Engineer: A histidine sits in a helix of sulfur reduction protein DsrE, near a hydrophobic patch flanked by charged side chains. That protein is our target, with this sequence: MVSEGGNIVAKKFLFVVNNGPEDPNRATVPFLTAKALIEKGQEVAIWLYNNSVYLVKENAYQYVQAPGLPPLEDLLLFCCDTHKMPVYIGVSCAVGRGLVDLQHKPLVTFSYGELKSPPDLAQLMMEADDVVGF

The starting design is a 77-residue minibinder: MTREERKLEFLRIKVEARRAVRKALKAAFEELREANGGELSLKTQHELGDFAIEIMRRFNKALDAAYERRERERERQ

The two are predicted to dock like this:
Amino acid sequence: MVSEGGNIVAKKFLFVVNNGPEDPNRATVPFLTAKALIEKGQEVAIWLYNNSVYLVKENAYQYVQAPGLPPLEDLLLFCCDTHKMPVYIGVSCAVGRGLVDLQHKPLVTFSYGELKSPPDLAQLMMEADDVVGF
Amino acid sequence: MTREERKLEFLRIKVEARRAVRKALKAAFEELREANGGELSLKTQHELGDFAIEIMRRFNKALDAAYERRERERERQ
Repeated sequence: MVSEGGNIVAKKFLFVVNNGPEDPNRATVPFLTAKALIEKGQEVAIWLYNNSVYLVKENAYQYVQAPGLPPLEDLLLFCCDTHKMPVYIGVSCAVGRGLVDLQHKPLVTFSYGELKSPPDLAQLMMEADDVVGF
Repeated sequence: MTREERKLEFLRIKVEARRAVRKALKAAFEELREANGGELSLKTQHELGDFAIEIMRRFNKALDAAYERRERERERQ
């Protein structure tokens, strides 16, 4: 049963996202889920690691289109441009993929997100009400 | 150009055209946000977000329809 009438205390969700453009469904679902939670008045932040670091790279995210799902680009517009959802980019994963150099300077354009390190992830996990893996 | 080459070129053009619309929407949202002291209400953010997605969806459909029309005209040559 859907709760009616009462105040729902906003929860802080941290989504830890693993999959990139090579798996469009798994890349897209976390952002679709984030949009749904935001619409329910919840707070969402997204941590990108492994191949998902490409999901905010200019000229990569525009091509992520899973059959039957909205384009990733549209979900980023909703979540990040209109709602300012935080997105964090695992810096080690970005370095390992040649997107960031050893001095943590971007070698590509990230249209969204901030570079962050493992201590930042640990702190975010401690602050979140729920941590969900994708 | 082959059919495959034309489709790949259309996809590239579509991405560029959608980027232009997205950029305009972002600029408008930021201008409105700034005019309201740096914040928009959640209700306003939801309404603008849904509107933006609908614009992108309608634009995408129009681009696809135009491309398909042109391909049909080529086949009737």

Analyst: Two binder helices face that site. Every structure and binding outcome here is a computed prediction, not a measurement. Each design is compared with the parent sequence, meaning the best so far.

Engineer: Take R22G+R33Q. In the first helix, Arg22 forms salt bridges with the target's Glu58 and Glu73 and hydrogen-bonds to Tyr61. Arg33 hydrogen-bonds to the target backbone at Asp81 and Thr82. Is this affinity-enhancing, affinity-reducing or affinity-neutral?

Analyst: Strongly affinity-reducing in the prediction, with no reliable binding mode. Removing positive charge opposite an acidic surface probably hurts, and glycine may loosen the helix, but the mutations cannot be separated.

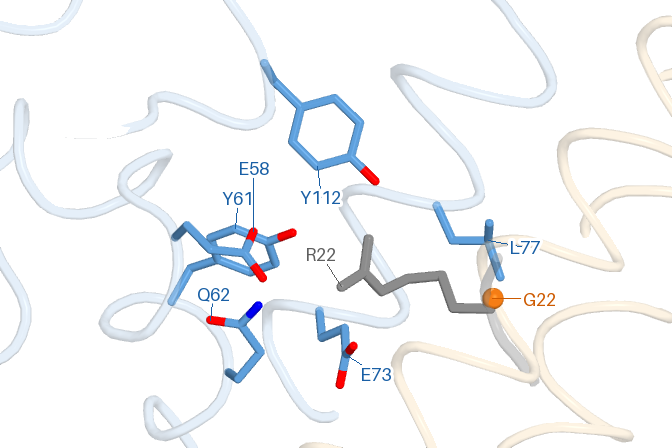
R22G near the target's Glu58, Tyr61 and Glu73, with the old side chain gray, the new one orange and target residues blue. Here and below, any dashes link polar atoms that lie close in one sampled model; a bond that most other predictions lack is treated as absent in the text.

Engineer: F59L changes a second-helix residue with no lasting target contact. Gain, loss or wash?

Analyst: A predicted wash. Leu59 also stays clear of the target, and presumably serves as a similar hydrophobic residue. The parent sequence stays.

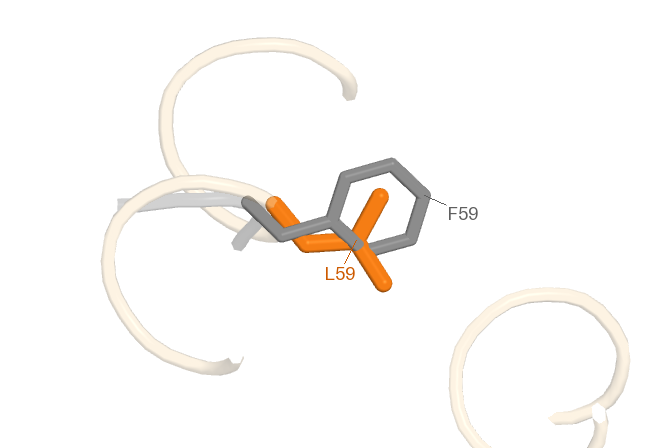
F59L, with no target residue near enough to draw.

Engineer: Also in the second helix, Gln45 rests against the target's His83, and Ala52 against its Leu77. Does Q45H+A52Y improve binding?

Analyst: No, predicted binding is much worse. His45 adds a hydrogen bond to the target's Thr82 backbone and Tyr52 reaches Thr82 too, but the binder's Arg22, Lys26 and Arg33 lose contacts. The added bulk may displace the first helix.

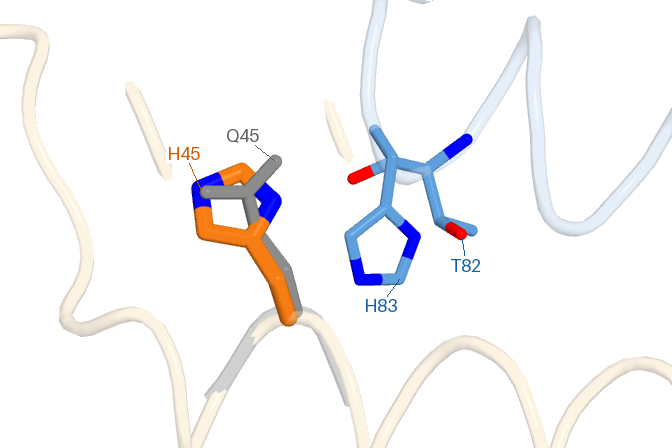
Q45H beside the target's Thr82 and His83.

Engineer: In A24E+D50S, Ala24 has no regular partner, while Asp50 pairs with the target's Lys35 but lies near its Glu39. Better, worse or the same?

Analyst: Better, as modelled, so this becomes the parent sequence. Glu24 makes no lasting contact and Ser50 only grazes the target's Phe78. Relieving repulsion from Glu39 may outweigh the lost salt bridge, though Glu24 could contribute.

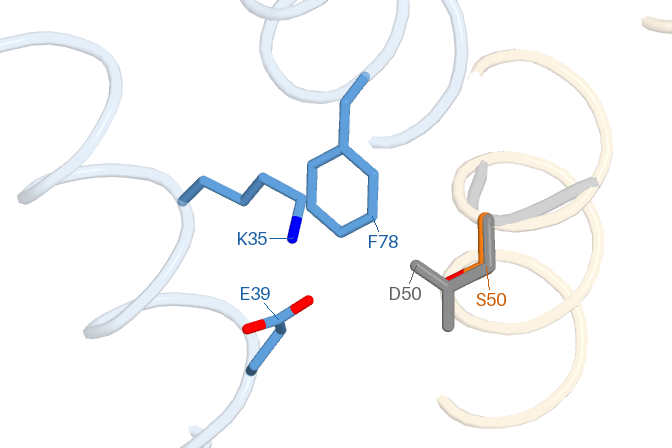
D50S near the target's Lys35, Glu39 and Phe78.

Engineer: Gln45 now lies against the target's Thr82 and His83. Is Q45K a better binder?

Analyst: No, they are predicted to be on par, and the parent stays. Lys45 covers the same residues, probably with its hydrocarbon stem, while the binder's Phe29 and His46 lose some contacts.

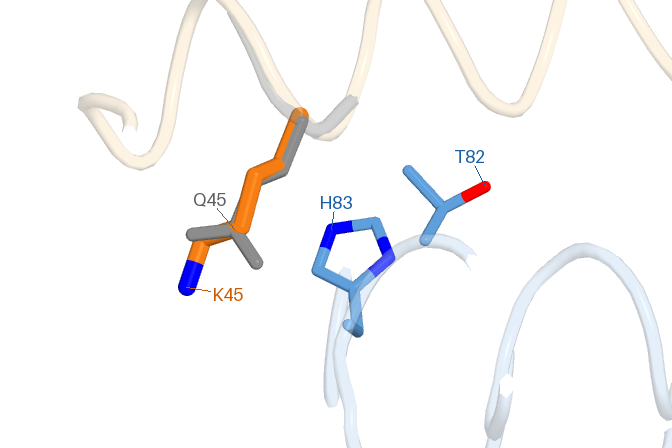
Q45K beside the target's Thr82 and His83.

Engineer: Q45A+E54S shortens that same glutamine and replaces Glu54, which has no stable target contact. How would you categorise it?

Analyst: Affinity-neutral by prediction, so it is not kept. Ala45 still meets the target's His83, and Ser54 has no partner. A long side chain seems optional at 45.

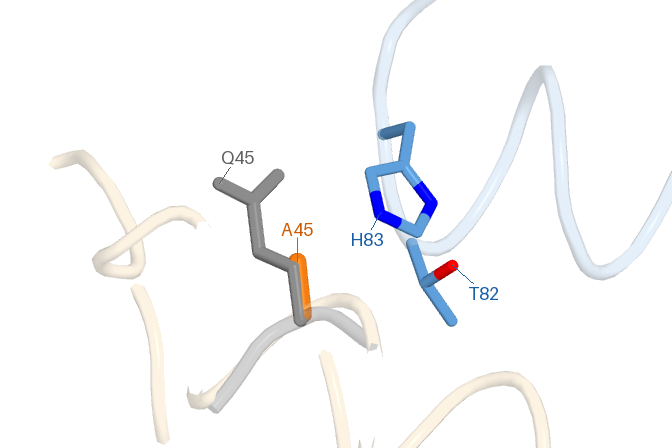
Q45A beside the target's Thr82 and His83.

Engineer: F29I+Q45K changes two binder residues that lean on the target's Thr82, with Gln45 also touching His83. Gain, loss or wash?

Analyst: A predicted gain, and both mutations carry forward. Ile29 only brushes the target's Asp81 and Thr82, while the Lys45 backbone hydrogen-bonds to His83. Since Q45K alone is neutral, F29I or the pairing seems responsible. Perhaps the smaller side chain lets the helices settle.

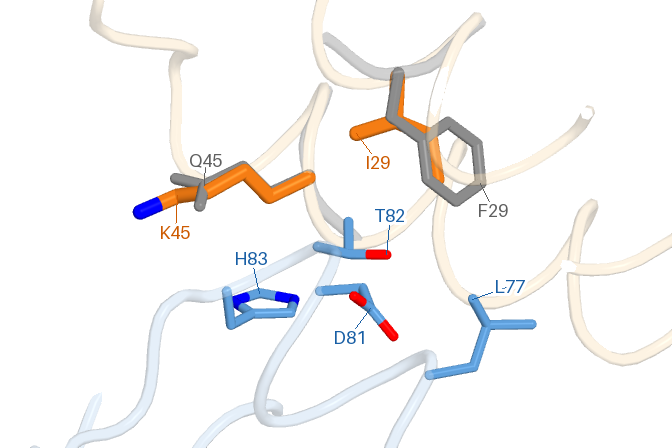
F29I+Q45K near the target's Asp81, Thr82 and His83.

Engineer: Arg22 now engages the target's Glu73, Leu77, Asp81 and Tyr112, while Met56 skims its Asp74 and Leu77. Does R22L+M56H improve binding?

Analyst: No, it is predicted to be far worse. Leu22 still touches Glu73 and Leu77 but loses the salt bridge and hydrogen bonds. His56 hydrogen-bonds to the target's Asp74, which loses its salt bridge with the binder's Arg18. Weakened charge pairing is a plausible cause, and either mutation could contribute.

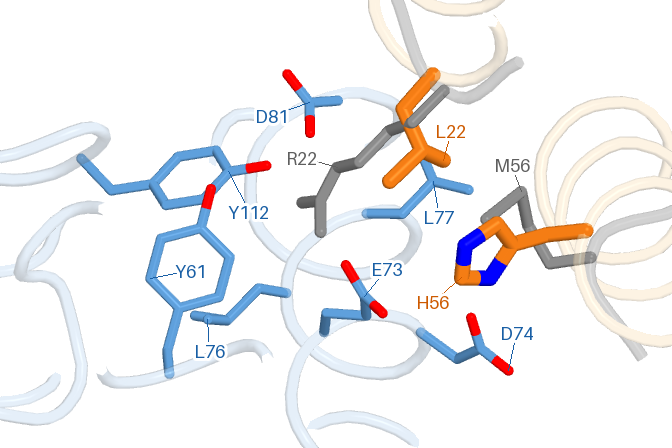
R22L+M56H near the target's Glu73, Asp74, Leu77, Asp81 and Tyr112.

Engineer: A52F enlarges the alanine facing the target's Leu77. Better, worse or the same?

Analyst: Worse, in the prediction. Phe52 still meets Leu77, and the binder's Ile29 even gains contacts, so contacts alone do not explain it. Together with the Tyr52 design, it suggests little room for an aromatic ring here.

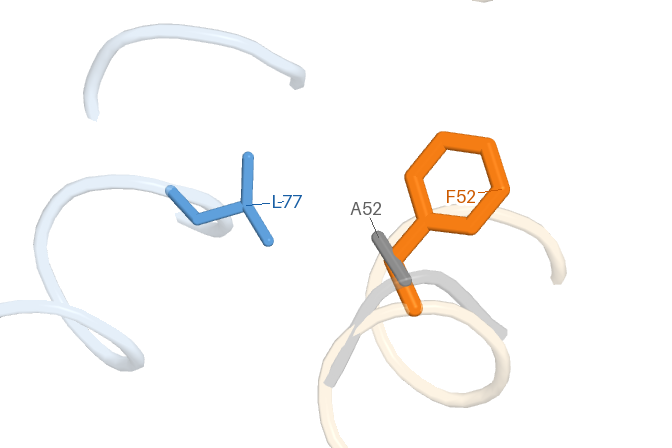
A52F beside the target's Leu77.

Engineer: Lys45 contacts the target's Thr82 and His83, and Ile53 nestles among its Lys35, Asp74 and Phe78. Is K45Y+I53M a better binder?

Analyst: No, it is predicted to be poorer. Met53 additionally reaches the target's Pro70, but Tyr45 lacks the backbone hydrogen bond to His83, and the binder's Glu30 and Arg33 lose polar contacts. Either replacement might shift the fit.

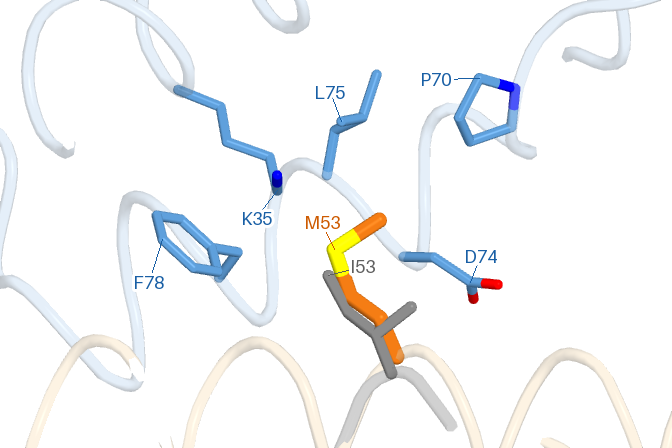
I53M among the target's Lys35, Pro70, Asp74 and Phe78.

Engineer: Arg18 forms salt bridges with the target's Glu73 and Asp74. Lys26 forms one with its Asp81 and hydrogen-bonds to Tyr112. Which category fits R18M+K26E?

Analyst: Heavily affinity-reducing, as computed, and no convincing complex emerges. Methionine cannot pair with acids, and glutamate would repel Asp81, so both are suspects.

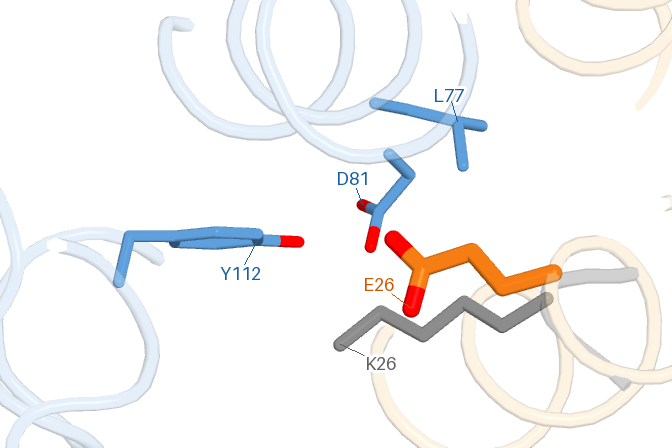
K26E overlaid on the parent's pose, near the target's Leu77, Asp81 and Tyr112.

Engineer: Val15 sits against the target's Gln62 and Tyr63, and Gly49 lightly touches its Phe78 and Thr82. Is V15S+G49V a gain, loss or wash?

Analyst: A large predicted loss, with the binder's placement uncertain. Serine may give up useful hydrophobic contact, or valine may crowd a gap that suits glycine.

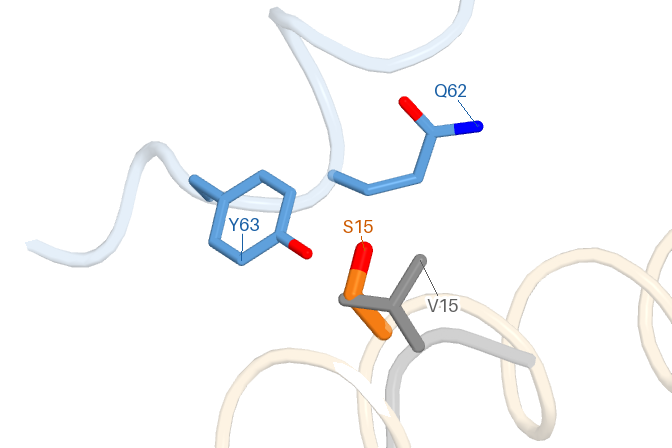
V15S overlaid on the parent's pose, near the target's Gln62 and Tyr63.

Engineer: His46 hydrogen-bonds to the target's Ile38 backbone and touches its Glu39 and His83. Leu48 just reaches its Thr82. Does H46D+L48R improve binding?

Analyst: No, the prediction is far worse and gives no dependable arrangement. Asp46 could repel the target's Glu39, and Arg48 could disturb the binder's own packing.

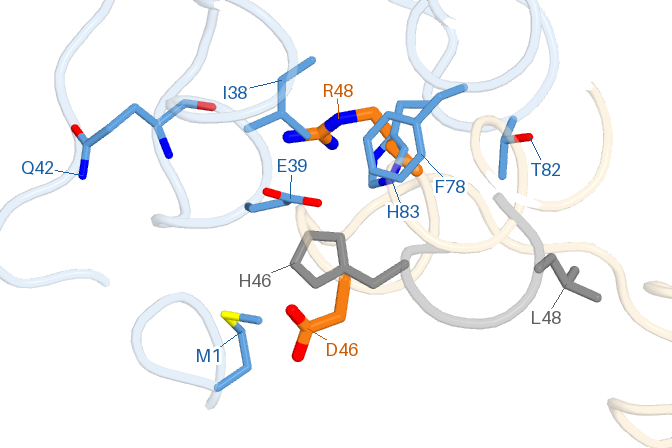
H46D+L48R overlaid on the parent's pose, near the target's Ile38, Glu39, Thr82 and His83.

Engineer: K7A trims an early first-helix lysine with no persistent target contact. Better, worse or the same?

Analyst: The same, as modelled, and the parent stays. Ala7 has no partner either, so this charge appears dispensable.

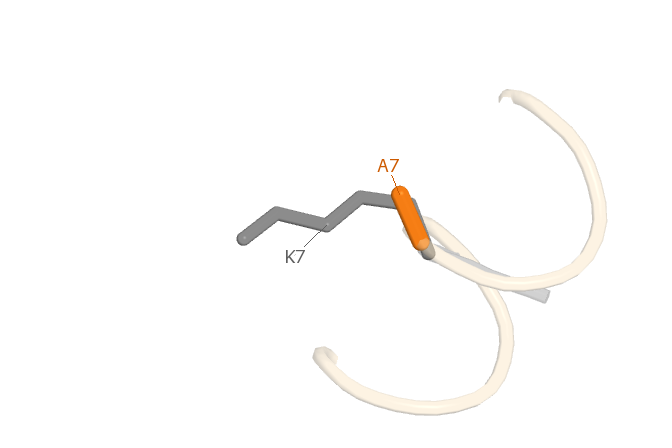
K7A, with no target residue close enough to show.

Engineer: Glu30 pairs with the target's Lys84. Arg33 sits near that same positive charge while bonding to the Asp81 and Thr82 backbone. Is E30Q+R33E a better binder?

Analyst: No, they are on par in the prediction, so neither mutation is kept. Gln30 lets go and Glu33 takes over the salt bridge with Lys84. That swap, with less repulsion, may offset the lost backbone bonds.

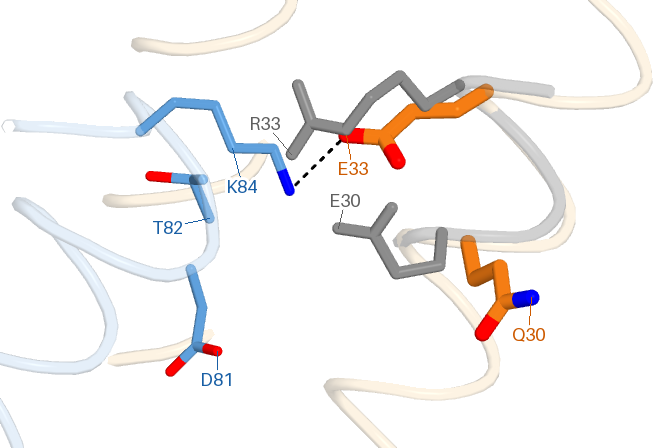
E30Q+R33E near the target's Asp81, Thr82 and Lys84.

Engineer: Arg12 grazes the target's Tyr63, and Leu42, early in the second helix, grazes its Gly41 and His83. How would you categorise R12V+L42F?

Analyst: Affinity-reducing, by prediction. Val12 still grazes Tyr63. Phe42 presses against the target's Glu39 and His83, while the binder's His46 loses its hold on Ile38 and His83. The ring may crowd that neighbour, though R12V could also matter.

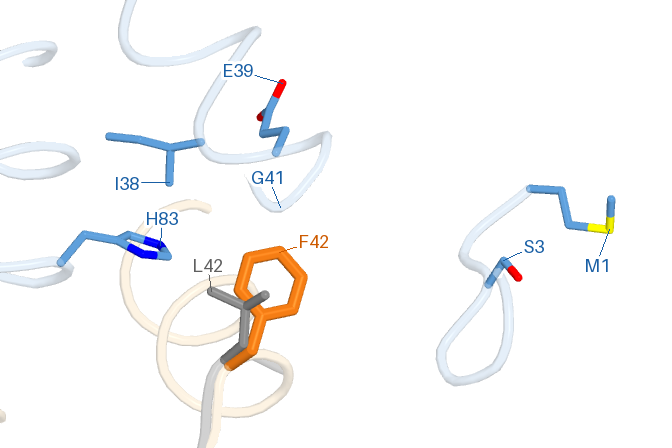
L42F near the target's Ile38, Glu39, Gly41 and His83.

Engineer: K45A shortens the lysine lying across the target's Thr82 and His83. Gain, loss or wash?

Analyst: A computed wash, so Lys45 stays. Ala45 still touches His83 and keeps the backbone hydrogen bond to it, which suggests the lysine's length and charge add little.

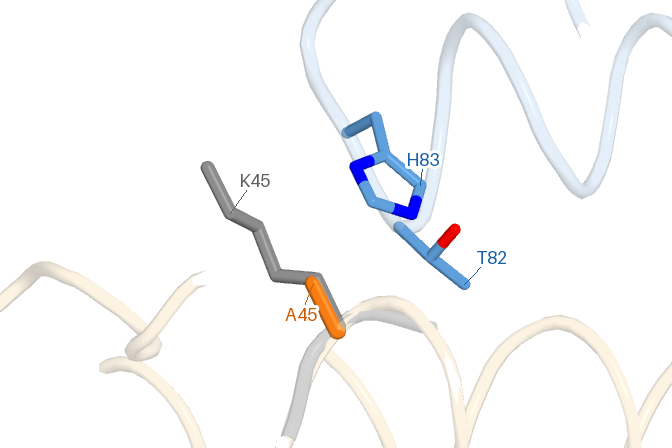
K45A beside the target's Thr82 and His83.

Engineer: H46N replaces the histidine that bonds to the target's Ile38 backbone and touches its Glu39 and His83. Does it improve binding?

Analyst: Yes, predicted binding improves, and the mutation is kept. Asn46 hydrogen-bonds to the target's Glu39 backbone and to His83, and the binder's Leu42 settles against the target's Gly41. A compact, neutral amide seems to fit here, without the repulsion aspartate would bring.

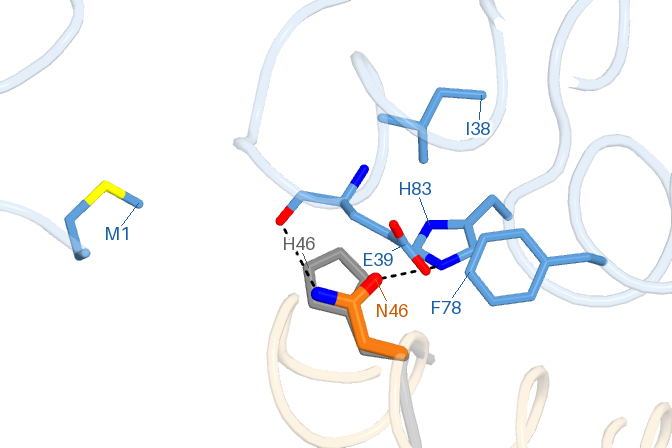
H46N near the target's Ile38, Glu39 and His83.

Engineer: Which design is best overall?

Analyst: The one carrying A24E+F29I+Q45K+H46N+D50S. It is predicted to bind far better than the start, with a confidently modelled interface. Its sequence is: MTREERKLEFLRIKVEARRAVRKELKAAIEELREANGGELSLKTKNELGSFAIEIMRRFNKALDAAYERRERERERQ

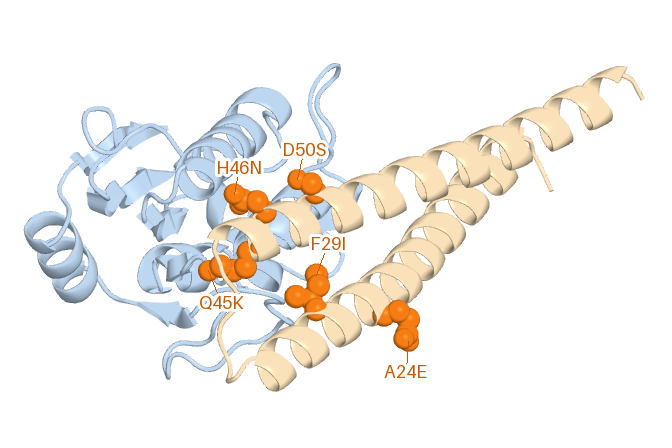
The final complex, with the target pale blue, the binder pale orange and side chains that differ from the start as orange spheres.

Engineer: What does this target want from a binder?

Analyst: The predictions favor a positively charged first helix, with binder Arg18, Arg19, Arg22 and Lys26 facing the target's Glu58, Glu73, Asp74 and Asp81. Designs that disrupt this stripe fare badly, although each carries two mutations. The target's Lys84 accepts an acidic partner from binder position 30 or, with accompanying changes, 33.

They also favor modest hydrophobic side chains: binder Val15 against the target's Gln62 and Tyr63, Ile29 against Thr82, Ala52 against Leu77, and Ile53 against Phe78. Near the target's Glu39 and His83, asparagine is favored at binder position 46, while 45 tolerates glutamine, lysine or alanine.

The clearest thing to avoid is an aromatic ring at 52. Paired mutations also argue, less firmly, against rings at 42 and 45, bulk at 49, and acids at 26, 46 and 50.